Student: What is the target, and where does the binder sit?

Tutor: It is protein D2 isoform X1 from the whitefly Bemisia tabaci, possibly just one domain. The binder, a nanobody, covers a helical stretch and neighboring loops that mix aromatic and acidic side chains. All structures and outcomes here are computed, with no measured affinities behind them.

Student: The target sequence is: MHVLSPWFTCSFGQLTPDEKQKFAKFNIYPGITMLPPLNLLKVSYHYKNVETGNYLQTYEITDAPVFLQWPREIGAYYILFLLGPDIPTQDRPLYKYGQHWVIANIAGNRVDDADVLVEYAGLTHHYLKGPHRMVFLVFKQNYNFTMEFDLPRLTKNLSGNERLNFSIQNFVDTYYLGRPVAANFFQVYTY

The starting nanobody is: DVQLVESGGGVVQPGGSLRLSCVASGYTSSIGSMGWYRQAPGKEREKVAHILRNGITLYADSAKGRFTISRDESKNTVYLQMNSLRPEDTAAYYCRAVDYYTQPAYWGQGTLVTVSS

Predicted complex (target, then binder):
Amino acid sequence: MHVLSPWFTCSFGQLTPDEKQKFAKFNIYPGITMLPPLNLLKVSYHYKNVETGNYLQTYEITDAPVFLQWPREIGAYYILFLLGPDIPTQDRPLYKYGQHWVIANIAGNRVDDADVLVEYAGLTHHYLKGPHRMVFLVFKQNYNFTMEFDLPRLTKNLSGNERLNFSIQNFVDTYYLGRPVAANFFQVYTY
Amino acid sequence: DVQLVESGGGVVQPGGSLRLSCVASGYTSSIGSMGWYRQAPGKEREKVAHILRNGITLYADSAKGRFTISRDESKNTVYLQMNSLRPEDTAAYYCRAVDYYTQPAYWGQGTLVTVSS
Repeated sequence: MHVLSPWFTCSFGQLTPDEKQKFAKFNIYPGITMLPPLNLLKVSYHYKNVETGNYLQTYEITDAPVFLQWPREIGAYYILFLLGPDIPTQDRPLYKYGQHWVIANIAGNRVDDADVLVEYAGLTHHYLKGPHRMVFLVFKQNYNFTMEFDLPRLTKNLSGNERLNFSIQNFVDTYYLGRPVAANFFQVYTY
Repeated sequence: DVQLVESGGGVVQPGGSLRLSCVASGYTSSIGSMGWYRQAPGKEREKVAHILRNGITLYADSAKGRFTISRDESKNTVYLQMNSLRPEDTAAYYCRAVDYYTQPAYWGQGTLVTVSS
């Protein structure tokens, strides 16, 4: 006869009930990810932390985050995305998903040493007036070594059109990435 | 537009082998990865195997050691060699191709594989 222990109800890094509710409220899961993320990604920009749907100003996200943290396994590699689903607008997202940052082959949480497939870009002129979600996803890669991804490298100096229409679901499927190990999101309002 | 046509399905006894083929046509120059999925009656579609443009292969756990994916780029064709077939491998098998640039997927019509004694 098994007796459930109350001290096993909390795992380090898992989403809290409030965080799960916000992911659902903003349709991050199941809307953007097919599987629920395991953990909250800790993300800090220079002046503000990402807090499950809080608003950041356009100038606060001009440069990439200064801090990222998620639970990692020794010897594992990770891929990180920053995606914009609401292009040109939230109610008519004709060009989802926009690629704002794609970093592969991350050993742990050191972004500087990884392969930048898509250089960081803040909000672009493709975002029309209104609220826009910005979604961070981190996946564990299938191998304990670096791999090449069939995805063109995009620089921040491109027009940005090449960043549009990215199919995160098909990419995750192709590379057997499965469930996000961590996720977070914020909003930006444009005029 | 990319069209995918599968062939090679059929009825085989347990322990037998089949080789599936998928021929891509149309705007094939944009194809990145190709692969195989399957859907058994009453079950969700599941991944079987993928081959990336650079030749790296990826396998679902259920396929490892028994199935081999390969590609002939001169013919725009991907193959799935299925060995040591089991009744639980009975399914419709679908070919999938993914665009290199933005990753939309294209699907074939499917080919039936039945493994029964």

How are they numbered?

Tutor: Sequentially along each chain, without an antibody scheme. Every residue we discuss numbered above 117 is the target's; the others are the binder's. Each step modifies the current lead, initially the starting nanobody, and is compared with it.

Student: The first step is G32E+Y100W+Y101K. What happens?

Tutor: Predicted affinity falls sharply. In CDR3, Tyr100 lay against Asp150, Leu151 and Pro152, and Tyr101 against Pro152; the variant cannot be placed reliably. Glu32 in CDR1 might repel nearby Asp150, but the three changes cannot be separated.

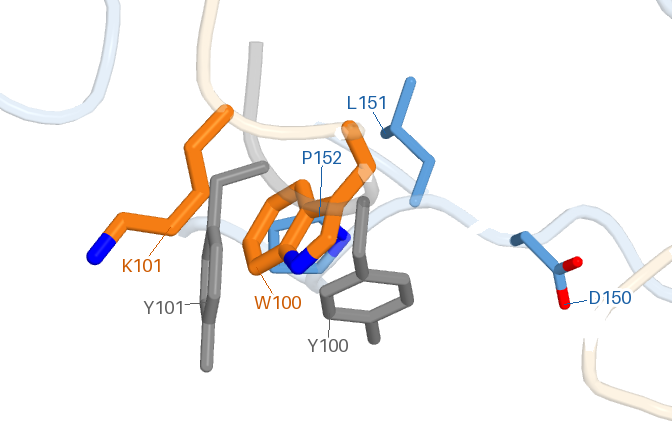
Y100W and Y101K overlaid on the earlier pose near Asp150, Leu151 and Pro152, with old side chains gray, new ones orange and target residues blue. Here and below, any dashes link polar atoms that lie close in one sampled model; the text counts only contacts that most of the models share.

Student: What about R96K?

Tutor: It is predicted to weaken binding. Arg96 in CDR3 hydrogen-bonds to Thr174 and the Asn170 backbone. Lysine keeps the charge but yields no dependable pose, suggesting that arginine's reach and multiple donors matter.

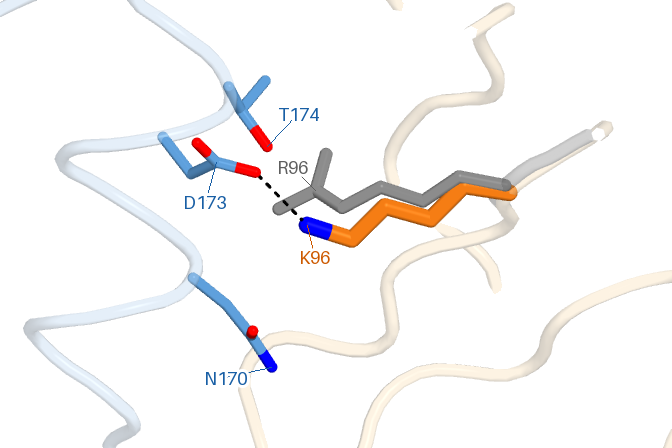
R96K beside the target's Asn170, Asp173 and Thr174.

Student: And S33T+Y59F+Y101I?

Tutor: That is a much poorer predicted binder. Ser33 in CDR1 only grazed Asp150 and Thr174, and Tyr59 in CDR2 grazed Tyr176, while Tyr101 met Pro152. The new placement is uncertain, and those modest contacts leave the drop unexplained.

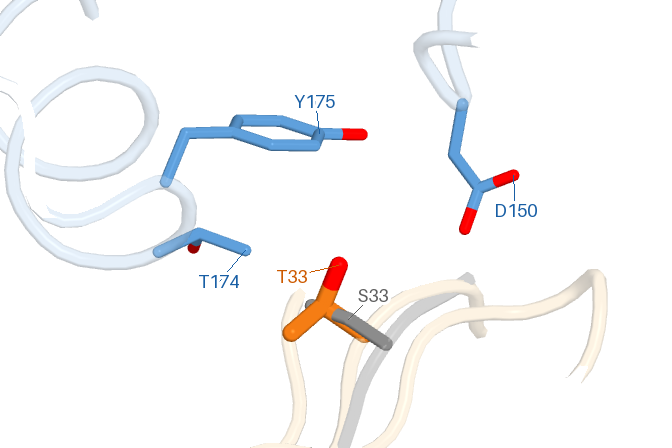
S33T overlaid on the earlier pose near Asp150, Thr174 and Tyr175.

Student: How does R53N+Y100R fare?

Tutor: Predicted binding is greatly reduced. Arg53 in CDR2 hydrogen-bonded to Asp150 through its backbone, and Tyr100 covered Asp150 through Pro152. With no trustworthy pose, neither change can be singled out.

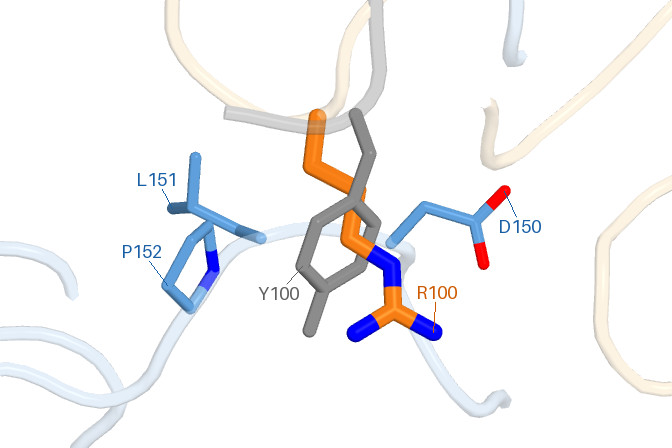
Y100R near the target's Asp150, Leu151 and Pro152.

Student: And I56F+Y100R?

Tutor: Predicted affinity rises, making this the current lead. Ile56 in CDR2 had no lasting contact, whereas Phe56 nestles against Tyr143, Phe145 and Met147, a greasy patch suited to a ring. Arg100 trades tyrosine's packing for a salt bridge to Asp150, and Arg53 forms one too. Either change could contribute.

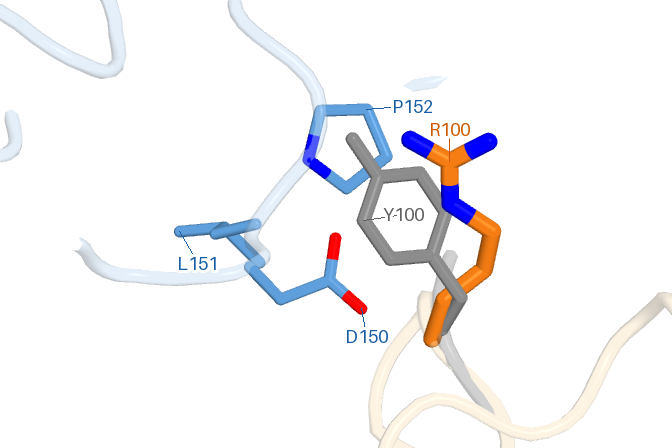
Y100R with the target's Asp150, Leu151 and Pro152.

Student: What does T102F do?

Tutor: Predicted binding is essentially unchanged, so the lead stays. Thr102 in CDR3 touched Phe166, Ser167 and Phe171. The ring also reaches Leu151, Thr174 and Tyr175, but threonine's side-chain hydrogen bond to Ser167 goes, as does Arg96's salt bridge to Asp173. Gains and losses may cancel.

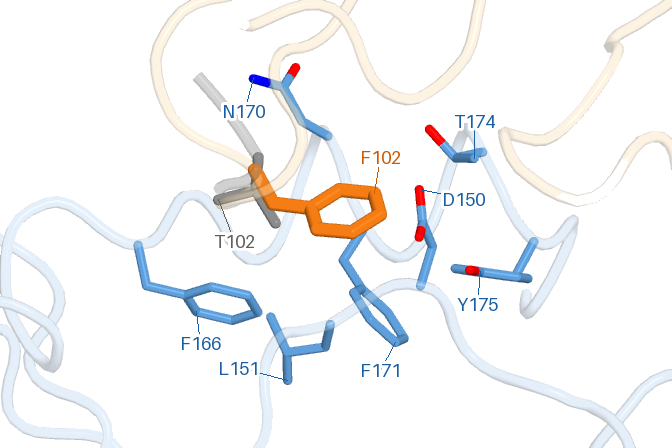
T102F among Asp150, Leu151, Phe166, Asn170, Phe171, Thr174 and Tyr175.

Student: And Y101T?

Tutor: It is predicted to stabilize the complex greatly and becomes the current lead. Tyr101 rested on Pro152; Thr101 merely brushes it and Leu151. Meanwhile, Arg96 regains its starting hydrogen bonds to Thr174 and the Asn170 backbone. Perhaps the smaller residue lets CDR3 settle better.

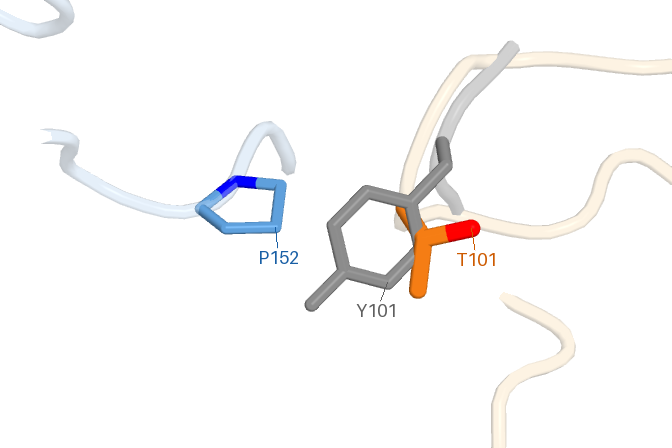
Y101T beside the target's Pro152.

Student: What comes of G32A+T102F?

Tutor: Predicted affinity holds about level, and neither change is kept. Ala32 meets Asp150 more fully than glycine did, and Phe102 spreads across Leu151, Phe171 and Tyr175. However, neighboring Gln103 loses Leu151, Phe166 and its hydrogen bond to the Asp150 backbone, possibly offsetting that.

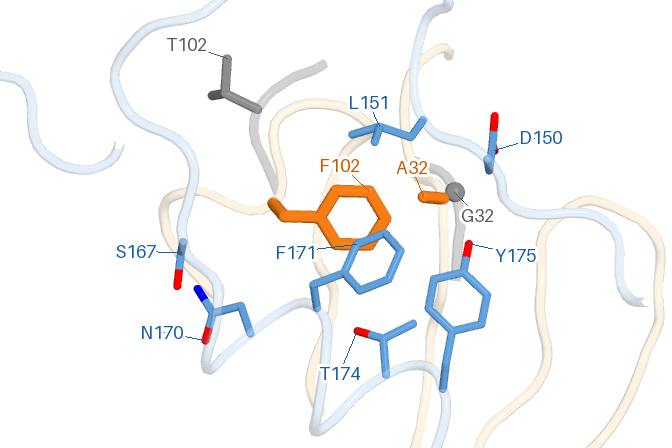
T102F and G32A near Asp150, Leu151, Phe171 and Tyr175, with the old binder overlaid on the new pose.

Student: How about H50V+Q103H+P104N?

Tutor: This is predicted to destabilize the complex. Valine cannot make the hydrogen bond to Tyr176 that His50 supplied from CDR2. His103 keeps glutamine's hydrogen bonds but leaves Leu151 and Phe166, and Arg100's salt bridge disappears. Asn104 adds a bond to the Asn165 backbone, apparently too little compensation.

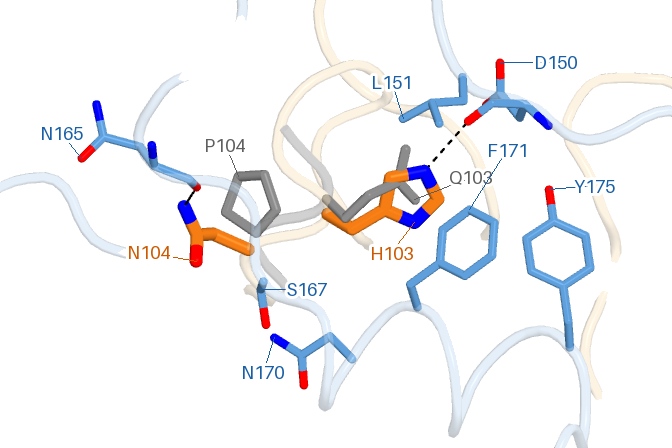
Q103H and P104N near Asp150, Leu151, Asn165, Asn170 and Phe171.

Student: And F56A?

Tutor: Predicted affinity falls. Alanine no longer reaches Tyr143, Phe145 and Met147. Since this change comes alone, it supports a real role for the Phe56 ring in the modelled interface.

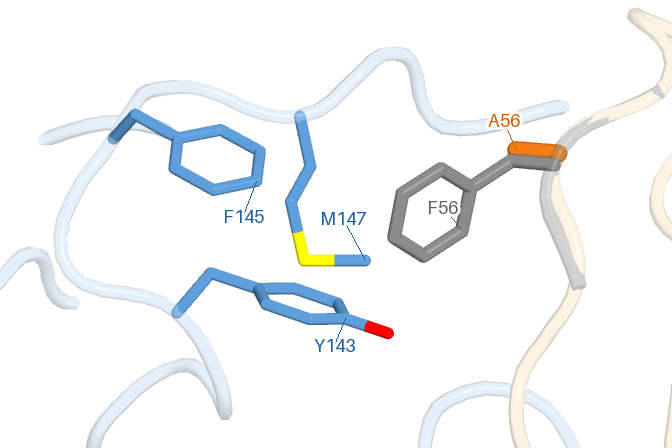
F56A facing the target's Tyr143, Phe145 and Met147.

Student: What happens with R53Y+L58A+R100K?

Tutor: It is predicted to weaken binding severely, and no convincing pose emerges. Both arginines contacted Asp150, while Leu58 in CDR2 leaned on Tyr143 and Tyr176. Losing charge at 53, shortening it at 100 or removing leucine's bulk could each matter.

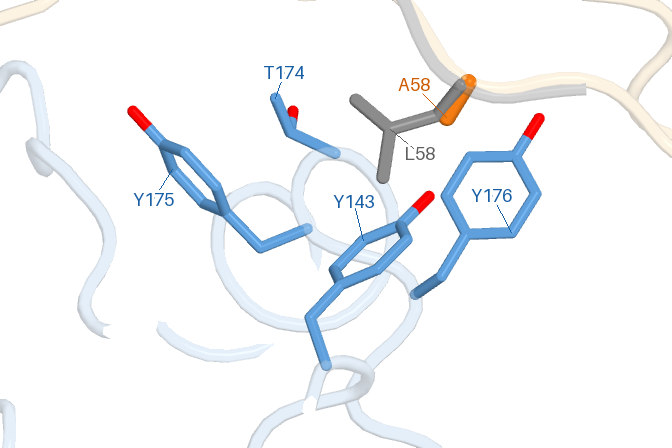
L58A overlaid on the earlier pose near Tyr143, Thr174, Tyr175 and Tyr176.

Student: And Y59F+R96F+P104G?

Tutor: Predicted binding is drastically reduced, with the placement unresolved. Tyr59 and Pro104 hardly met the target, but phenylalanine cannot reproduce Arg96's bonds to Asn170 and Thr174. That suspicion fits R96K, although glycine might also loosen CDR3.

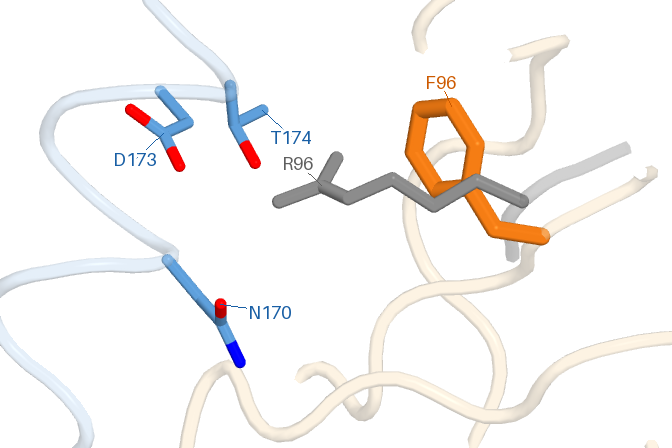
R96F beside the target's Asn170, Asp173 and Thr174.

Student: What about F56K+Q103S?

Tutor: The result is a far poorer predicted binder, lacking a reliable pose. Lysine brings charge where Phe56 met a hydrophobic patch, and serine is probably too short for Gln103's contacts with Asp150, Leu151, Phe166 and Phe171.

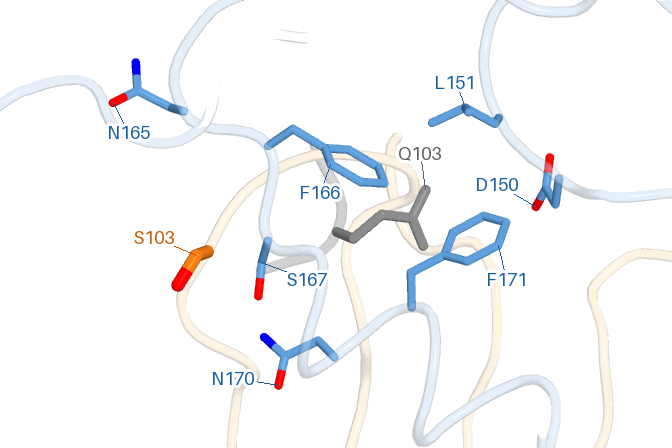
Q103S overlaid on the earlier pose near Asp150, Leu151, Phe166 and Phe171.

Student: And F56L+R100G?

Tutor: Predicted affinity falls steeply. Leu56 retains Tyr143 and Phe145 but misses Met147, while Gly100 gives up the Asp150 salt bridge. Thr102 and Gln103 also lose hydrogen bonds, so the disturbance seems to spread along CDR3.

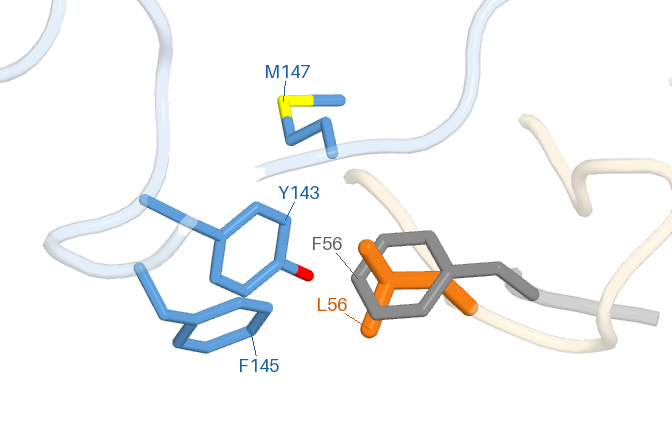
F56L facing the target's Tyr143, Phe145 and Met147.

Student: How does T102F alone fare, now that Thr101 is present?

Tutor: It is predicted to destabilize the complex markedly. The ring makes broad contact, including Leu151, Phe166, Phe171 and Tyr175, but the backbone hydrogen bond from 102 to Ser167 vanishes, and Gln103 loses Leu151 and its bond to Asp150. More contact evidently need not mean a better fit.

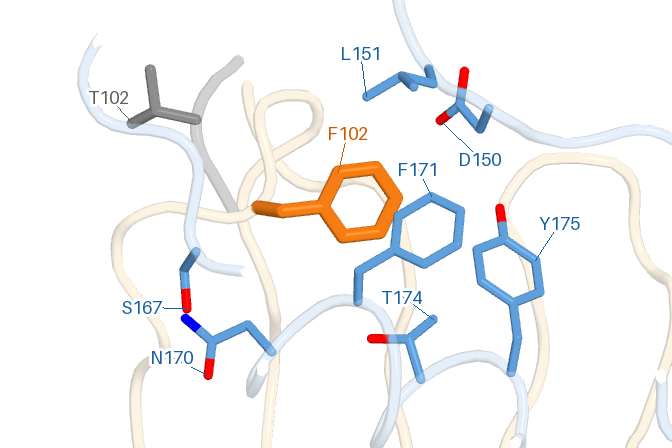
T102F near Leu151, Ser167, Phe171 and Tyr175, with the old binder overlaid on the new pose.

Student: And I31Q+T102F+P104D?

Tutor: Predicted binding is improved, giving a new lead. Phe102 covers the same surface but now preserves the backbone bond to Ser167. Gln103 again loses its bond to the Asp150 backbone, but Arg100 gains one. Position 31 in CDR1 stays out of steady contact, and Asp104, like proline, only skims Asn170. These companions may help the loop accommodate the ring, though neither is isolated.

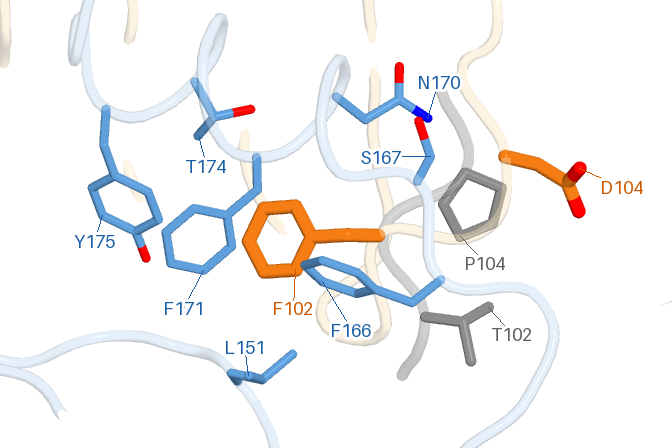
T102F and P104D near Leu151, Phe166, Ser167, Asn170, Phe171 and Tyr175.

Student: Which design is best overall?

Tutor: That last one, carrying I31Q+I56F+Y100R+Y101T+T102F+P104D. It is a far better predicted binder than the start, with a confidently modelled interface: DVQLVESGGGVVQPGGSLRLSCVASGYTSSQGSMGWYRQAPGKEREKVAHILRNGFTLYADSAKGRFTISRDESKNTVYLQMNSLRPEDTAAYYCRAVDRTFQDAYWGQGTLVTVSS

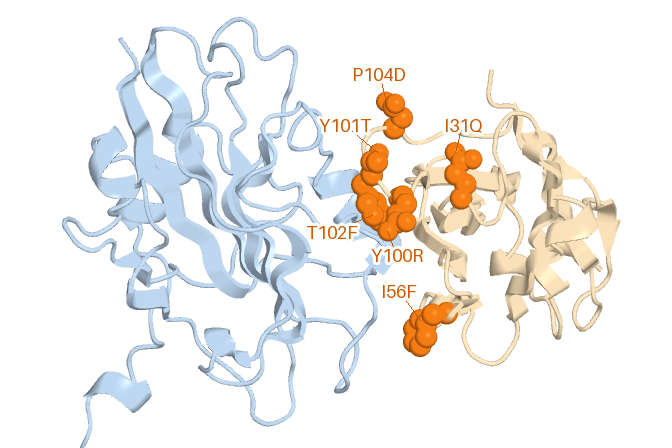
The whole final complex, with the target pale blue, the binder pale orange and side chains that differ from the start as orange spheres.

Student: So what does this target want from a binder?

Tutor: The predictions favor an aromatic ring at 56 against Tyr143, Phe145 and Met147, arginine at 96 bonding to Asn170 and Thr174, and arginines at 53 and 100 beside Asp150. The best design also retains framework Lys47 paired with Asp173, His50 bonded to Tyr176, and Leu52 and Leu58 against Tyr175.

At 101, they favor threonine over tyrosine. Phenylalanine at 102 suits the surface around Leu151, Phe171 and Tyr175, but comes out ahead only alongside Gln31 and Asp104, with the Ser167 backbone bond intact. They argue against shrinking Phe56, replacing Arg96 even with lysine, and adding bulk that costs CDR3 its hydrogen bonds.